# Substitutions in a minibinder against a Nocardia polyketide cyclase

The target is a polyketide cyclase from Nocardia.

Target sequence: MASDMFYSGPDLATLHREYAAEGRIDDAAPIRSSHEIVIEAPAARVWAVVSDVRNWPSWYPGFELKSLSEVSPGGTFQWKLGSGAVSSTFAVVAADRELTWSGKSLWIKAIDRHVLEPLDDTRTKVTVSESMGGLLLPLFYSNDKVRKVQEVRLSALKAAAEKA

Starting binder sequence: GLSLADMLLLVLVSAFNGDPDAEEYFEAFFEVAEDNLEELKEVLDDLIKQAEKSGSPKAKFIIKILKALKKEVIKEIEEEEQ

Folding the sequences together gives this model.
């Protein structure tokens, strides 16, 4: 829709503090997707893999890490997933429970939220949710494209966590 | 290589024509644009001026897009000056 093409959303600071840090994505954004998977590993093991962002290039196809300060609220990382660089800031780093960040590439802003739910001592449900907003974004991206990226990430995380 | 103006035009034309390669053109443009925001602003100013002179019925929609993009670029420049 034409209105979706012109959606800019809240500024990055607002997205970070009022959405990402508060367990929310931007529900008004035209690009949104959520996907979940069951990983046959305890939550602590899944957490050890997903929170070790420095090691993501070893298991996550196409992920490139340019820099990382620390994996804690306010920590930053610069990265790529096949395309232009993204600058991200961690909003929630809750051991065994949640890894969430806000990110930006030029005027495109996103929230990427990963929630871990132990199903029992040997299985964890991981849900990834993302919102993306910015001028012209729907011309080049779609909910289906985000979902496919989420599917690849969660499948790779599953393989890595179950192998550990 | 392509100028920044050529890259922007390729992105817009390809997107509106449904070119399956539009995303790749967008990504290439973004990589160059992020380090060249002042040049991008000048490119947008020139394209808006050209579109305003054209008289084409479709120029109104393109001008709206270019002006919106210029506003975003100005915001980005101002944020970097902090």

All structures and binding effects described here are computed predictions, not measurements.

## 1. A15→E and L69→Y

The predicted takeaway for A15→E with L69→Y is that binding deteriorates sharply. In the starting binder, A15 on helix 1 sits against target L139 and F140, and L69 on helix 4 against target W107 and L135. The mutant cannot be placed reliably on the target. Either a charge or a bulky ring could plausibly disrupt these hydrophobic contacts.

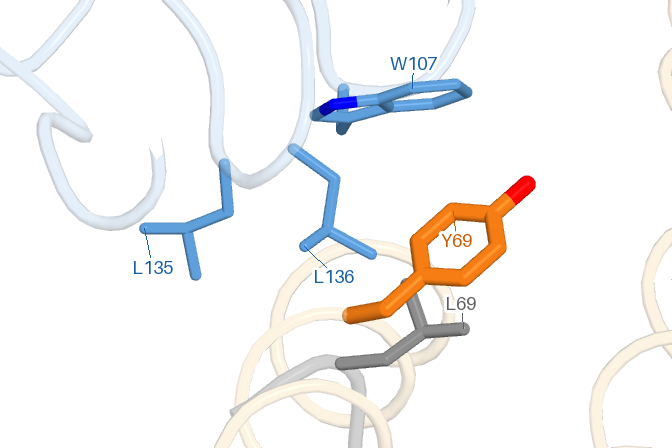
L69→Y beside target W107, L135 and L136, with the old side chain gray, the new one orange and target residues blue. Here and below, any dashes link polar atoms that lie close in one sampled model; a bond that most other predictions lack is treated as absent in the text.

## 2. E23→T and K70→R

In simulations, the E23→T, K70→R mutant is predicted to bind far more favorably than the running best. On helix 2, E23 forms a salt bridge with target K145. Threonine instead hydrogen-bonds to that lysine and to the backbone of target F140, and rests against target Y141. Binder E27 also gains a hydrogen bond to Y141, and binder L69 reaches target L136.

Position 70 makes no lasting contact with either side chain, so the short, polar threonine is the likelier contributor, although it is not tested alone. Both substitutions carry forward.

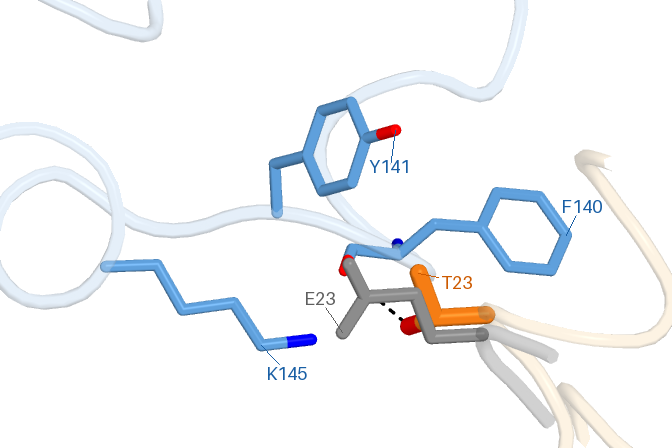
E23→T with target F140, Y141 and K145.

## 3. A33→S and L37→R

If A33→S and L37→R were made, predicted binding would be severely compromised. Binder position 33 only grazes target L106, as alanine or serine. On helix 3, R37 meets L106 more fully than leucine does, but brings a positive charge close to target K104, and that repulsion may outweigh the added contact. Binder I65 also loses target M5. The running best stands.

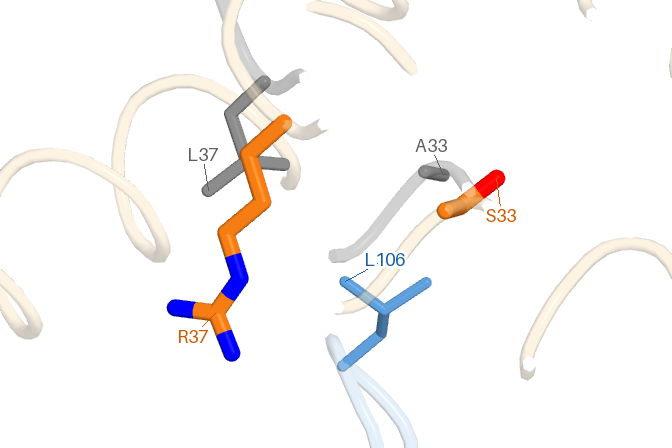
L37→R and A33→S near target L106.

## 4. F26→R and E27→F

Set against the running best, the F26→R, E27→F mutant is predicted to be a much weaker binder. On helix 2, F26 lies against target I108 and F140, while E27 hydrogen-bonds to target S83 and Y141. The pair puts a charge at a hydrophobic site and a ring at a polar one, which may be why no trustworthy pose emerges.

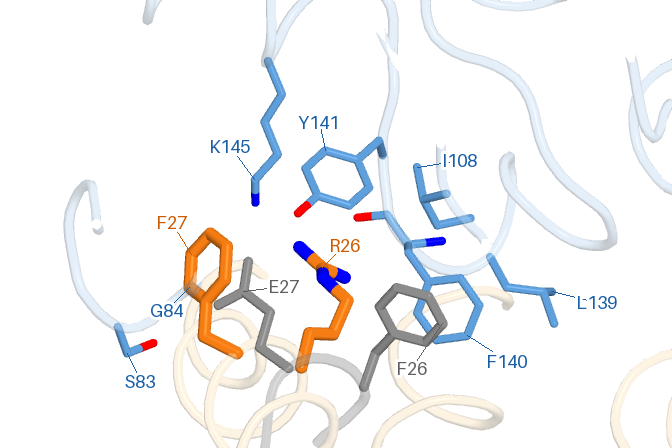
F26→R and E27→F among target S83, I108, F140 and Y141.

## 5. A68→V and E72→S

A68→V with E72→S yields a binder expected to grip the target far less firmly than the running best. On helix 4, A68 nestles against target F6 and L135, and E72 runs along target W107 and L135 and hydrogen-bonds to target S8. The mutant's placement is uncertain, but valine may crowd the first site and serine may be too short for the second.

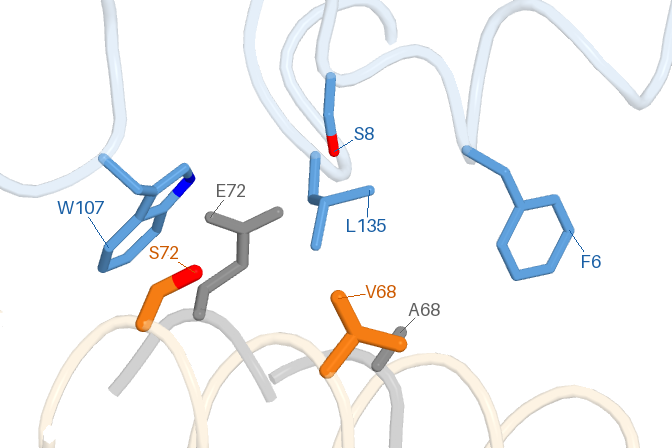
E72→S and A68→V with target F6, S8, W107 and L135.

## 6. E27→D and F30→M

For E27→D with F30→M, the prediction is that binding improves. The shorter D27 keeps the hydrogen bond to target Y141 and touches target S83 without bonding to it. Binder F30 spans target S105, L106, W107 and I108, whereas methionine meets only L106 and W107.

The contacts thus shrink and do not readily explain the gain. A flexible methionine may settle more comfortably than a rigid ring, but the two effects cannot be separated. This mutant becomes the running best.

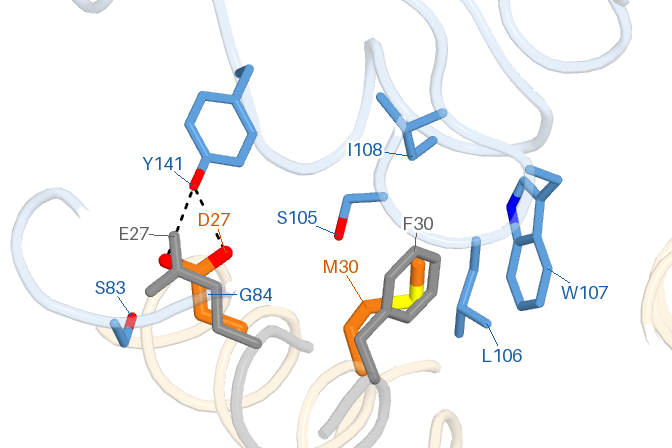
F30→M and E27→D with target S83, L106, W107 and Y141.

## 7. Q50→E and K64→R

In the modelled complex, the Q50→E, K64→R mutant binds about as favorably as the running best. Position 50 on helix 3 has no persistent target contact. On helix 4, R64 leans on target F6 as lysine does, suggesting that either long side chain serves. Neither substitution is kept.

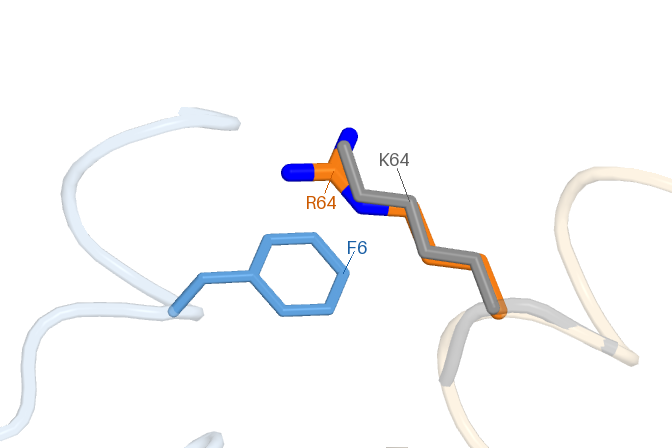
K64→R beside target F6.

## 8. L12→A and E79→Q

Making L12→A and E79→Q would be expected to compromise binding. The neutral Q79 gives up helix 4's salt bridge from this position to target K104, and A12 loses leucine's glancing contact with target L136. Binder F16 also leaves target L139, and binder F61 and I65 leave target M5. Both the lost charge and looser packing could contribute.

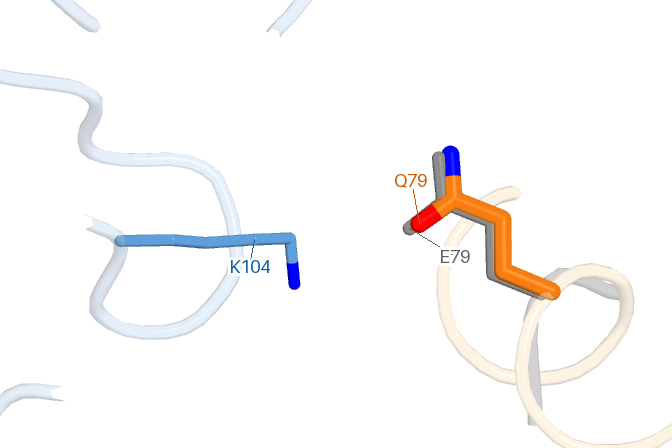
E79→Q beside target K104.

## 9. E34→Y and E76→D

The E34→Y, E76→D mutant is computed to be a far weaker binder than the running best. Binder Y34 keeps target L106 and adds target A85, and binder L37 also gains L106. D76 retains glutamate's salt bridge to target K104 and its contact with L106. The visible loss, between binder A68 and target F6, hardly explains so large a drop.

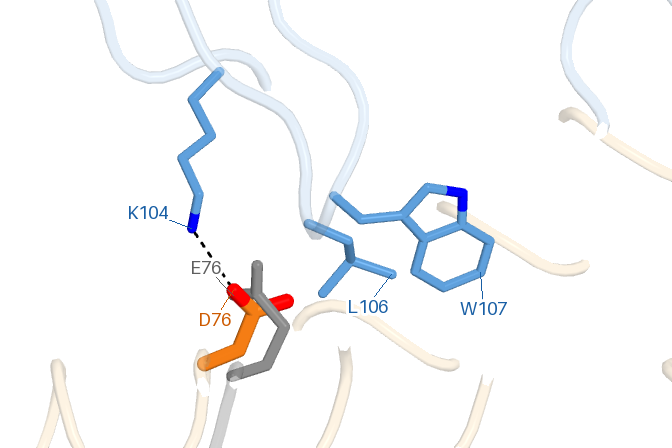
E76→D with target K104, L106 and W107.

## 10. M30→Y and E34→M

M30→Y with E34→M gives a predicted grip much looser than that of the running best. Binder Y30 covers target S105 through I108 and hydrogen-bonds to the backbone of S105, W107 and I108. Binder M34 adds target G84 and A85 to its L106 contact. These richer contacts do not account for the result, though it is notable that both this mutant and mutant 9 replace E34.

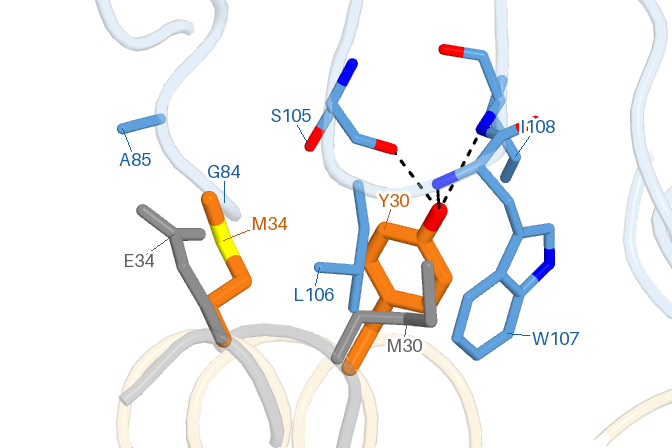
M30→Y and E34→M with target G84, A85 and S105 through I108.

## 11. F26→Q and V73→W

The computed verdict on F26→Q with V73→W is that binding deteriorates greatly. In the running best, F26 lies against target F140 and Y141, and V73 on helix 4 just brushes target W107. The mutant has no dependable pose. As in mutant 4, a polar residue replaces F26, suggesting that its hydrophobic ring matters, although the large tryptophan could also be responsible.

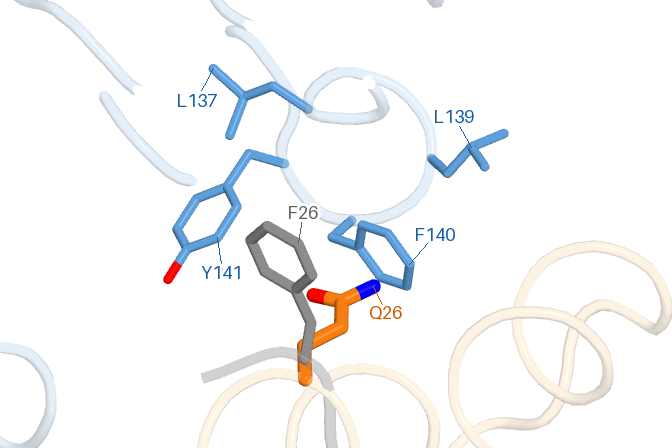
F26→Q, laid onto the earlier design's pose, with target L137, L139, F140 and Y141.

## 12. A22→V and D27→E

In simulations, the A22→V, D27→E mutant is predicted to bind less favorably than the running best. Binder V22 still touches target F140, and E27 keeps target S83 and the hydrogen bond to target Y141. The binder's P20 backbone gains a hydrogen bond to target K145, but T23 loses its own. Binder I65 and A68 lose target M5 and F6, respectively. The added bulk may slightly change how the binder sits.

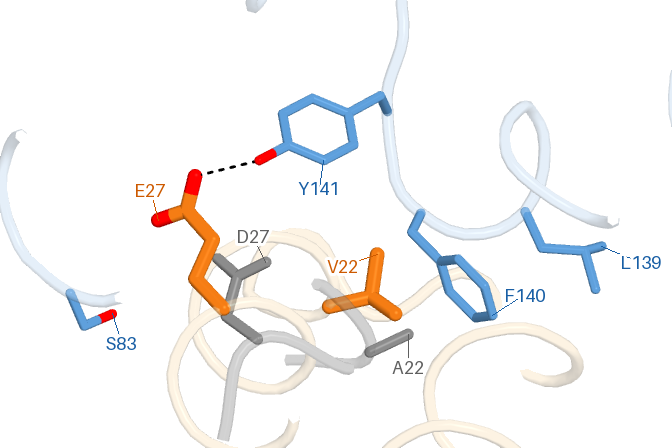
D27→E and A22→V with target S83, L139, F140 and Y141.

## 13. F16→L and D27→R

With F16→L and D27→R, predicted binding would be badly compromised. On helix 1, the smaller L16 no longer reaches target L139. Binder R27 touches target S83 but lacks the hydrogen bond to target Y141 that either acidic residue makes. Binder F61 and I65 also lose target F6. These losses together plausibly explain the drop.

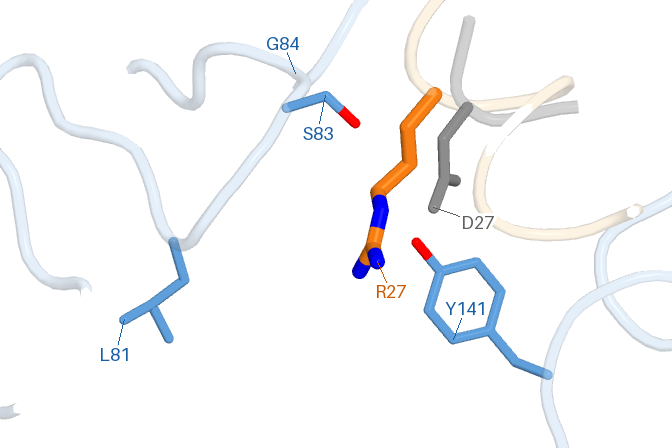
D27→R with target L81, S83, G84 and Y141.

## 14. A51→Y and F61→L

Set against the running best, the A51→Y, F61→L mutant is predicted to be a roughly equivalent binder. Position 51 on helix 3 stays out of steady contact. On helix 4, L61 keeps target M5 but gives up target F6, so a smaller hydrophobic residue appears sufficient here. The running best is unchanged.

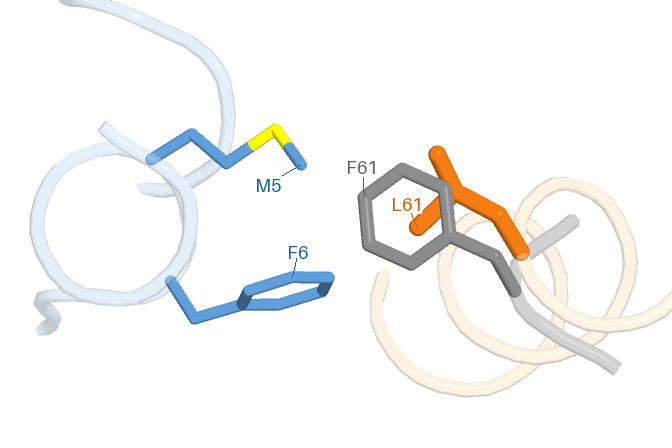
F61→L with target M5 and F6.

## 15. A15→I and E34→P

A15→I with E34→P yields a binder modelled to hold the target less firmly than the running best. Binder I15 keeps target L139 and F140, P34 almost loses target L106, and the pose shifts. Binder F16, A22 and T23 lose their packing against target L139, F140 and Y141, respectively.

Binder F26 gains target W107 and D27 forms a salt bridge with target K145, but binder E31 approaches the like-charged target E64. Either isoleucine's bulk or a proline disturbing helix 2 could drive the shift.

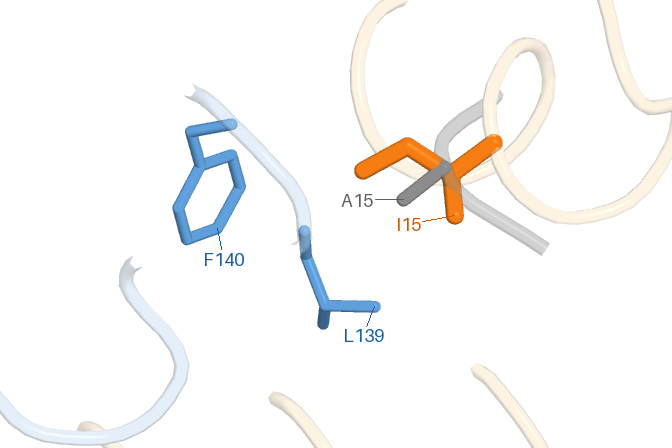
A15→I with target L139 and F140.

## 16. A68→S and L69→P

The predicted takeaway for A68→S with L69→P is a steep fall in binding. These binder residues normally cover target F6, W107 and L135, and the mutant finds no convincing placement. Serine adds polarity to a hydrophobic patch, while proline removes the leucine side chain and probably distorts helix 4.

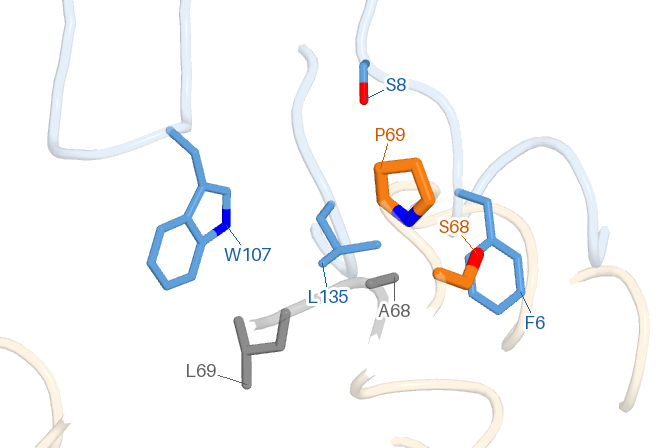
L69→P and A68→S, laid onto the earlier design's pose, with target F6, S8, W107 and L135.

## 17. V11→Y and E31→Y

In the simulated complex, the V11→Y, E31→Y mutant is computed to bind far less favorably than the running best. On helix 1, Y11 keeps target F140 and adds target L136. Binder F26 gains target L137, while I65 loses target M5. On helix 2, Y31 forfeits the salt bridge to target K80 and makes no stable contact in return. That loss is a plausible cause, though crowding by Y11 cannot be excluded.

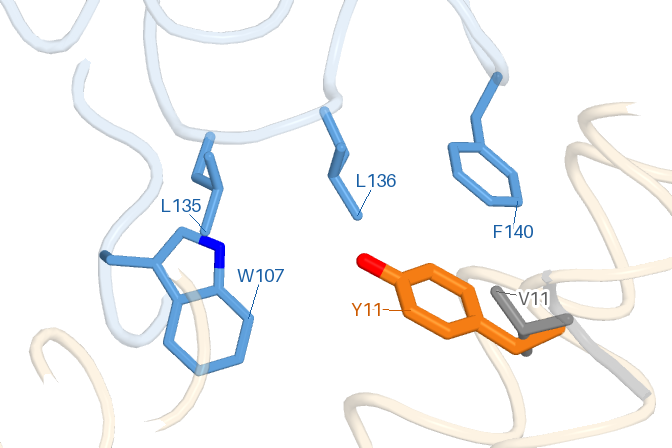
V11→Y with target W107, L135, L136 and F140.

## 18. A68→V and E76→D

If A68→V and E76→D were made, binding would be expected to suffer heavily. Binder D76 again preserves the contacts with target K104 and L106. V68 keeps target L135 but loses target F6, as does binder K64, while binder F61 and I65 lose target M5. Gains by binder F26 at target W107 and E34 at target G84 and A85 do not compensate.

Valine may push helix 4 off the target's N-terminal helix. However, each substitution also appears in another mutant predicted to bind poorly, so neither can be singled out.

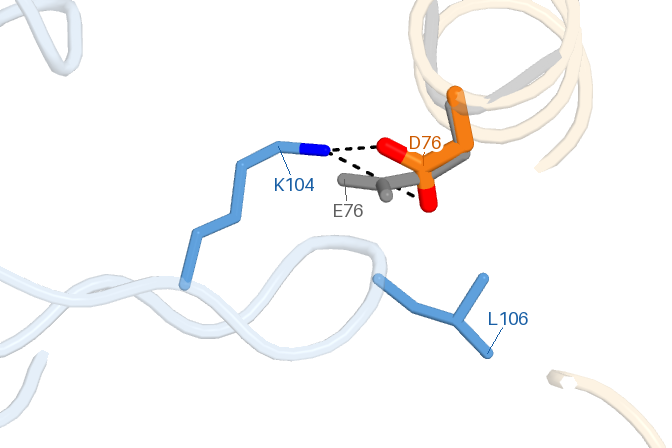
E76→D with target K104 and L106, the old binder laid onto the new pose.

## The final design and what the target wants

The best design overall is mutant 6, carrying E23→T, E27→D, F30→M and K70→R. Its interface is modelled with confidence, and it is predicted to bind far better than the starting design.

Final binder sequence: GLSLADMLLLVLVSAFNGDPDATEYFDAFMEVAEDNLEELKEVLDDLIKQAEKSGSPKAKFIIKILKALRKEVIKEIEEEEQ

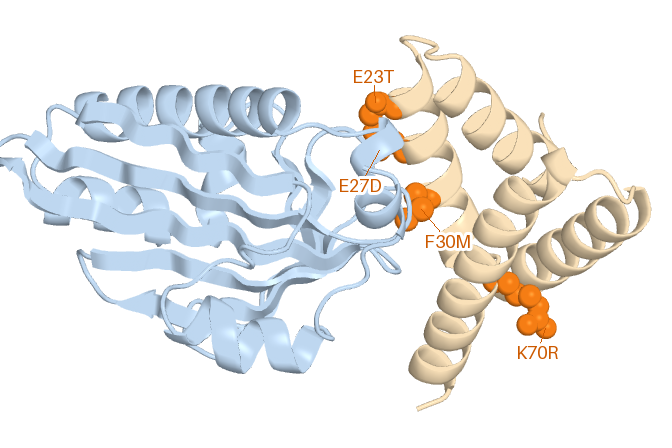
The whole final complex, with the target pale blue, the binder pale orange and side chains that differ from the start as orange spheres.

Because the substitutions come in pairs, preferences at single positions remain inferences. The predictions favor a hydrophobic center, with binder V11, A15, F16, A22 and F26 around target L139 and F140, and methionine at binder position 30 against target L106 and W107. On helix 4, F61, I65, A68 and L69 cover target M5, F6, W107, L135 and L136. Leucine appears acceptable at binder position 61, and arginine at 64.

Around this center, the predictions favor short polar residues near target Y141 and K145, namely binder T23 and D27. They also favor keeping the binder's glutamates: E31 for target K80, E76 and E79 for target K104, E72 for target S8, and E34 beside target L106.

The changes to avoid, on these predictions, are larger residues at binder alanines 15, 22 and 68, polar replacements for F26, prolines in the contacting helices, and positive charge near target K104. Extra contacts alone are a poor guide, since several bulkier mutants touch more of the target yet are predicted to bind much less well.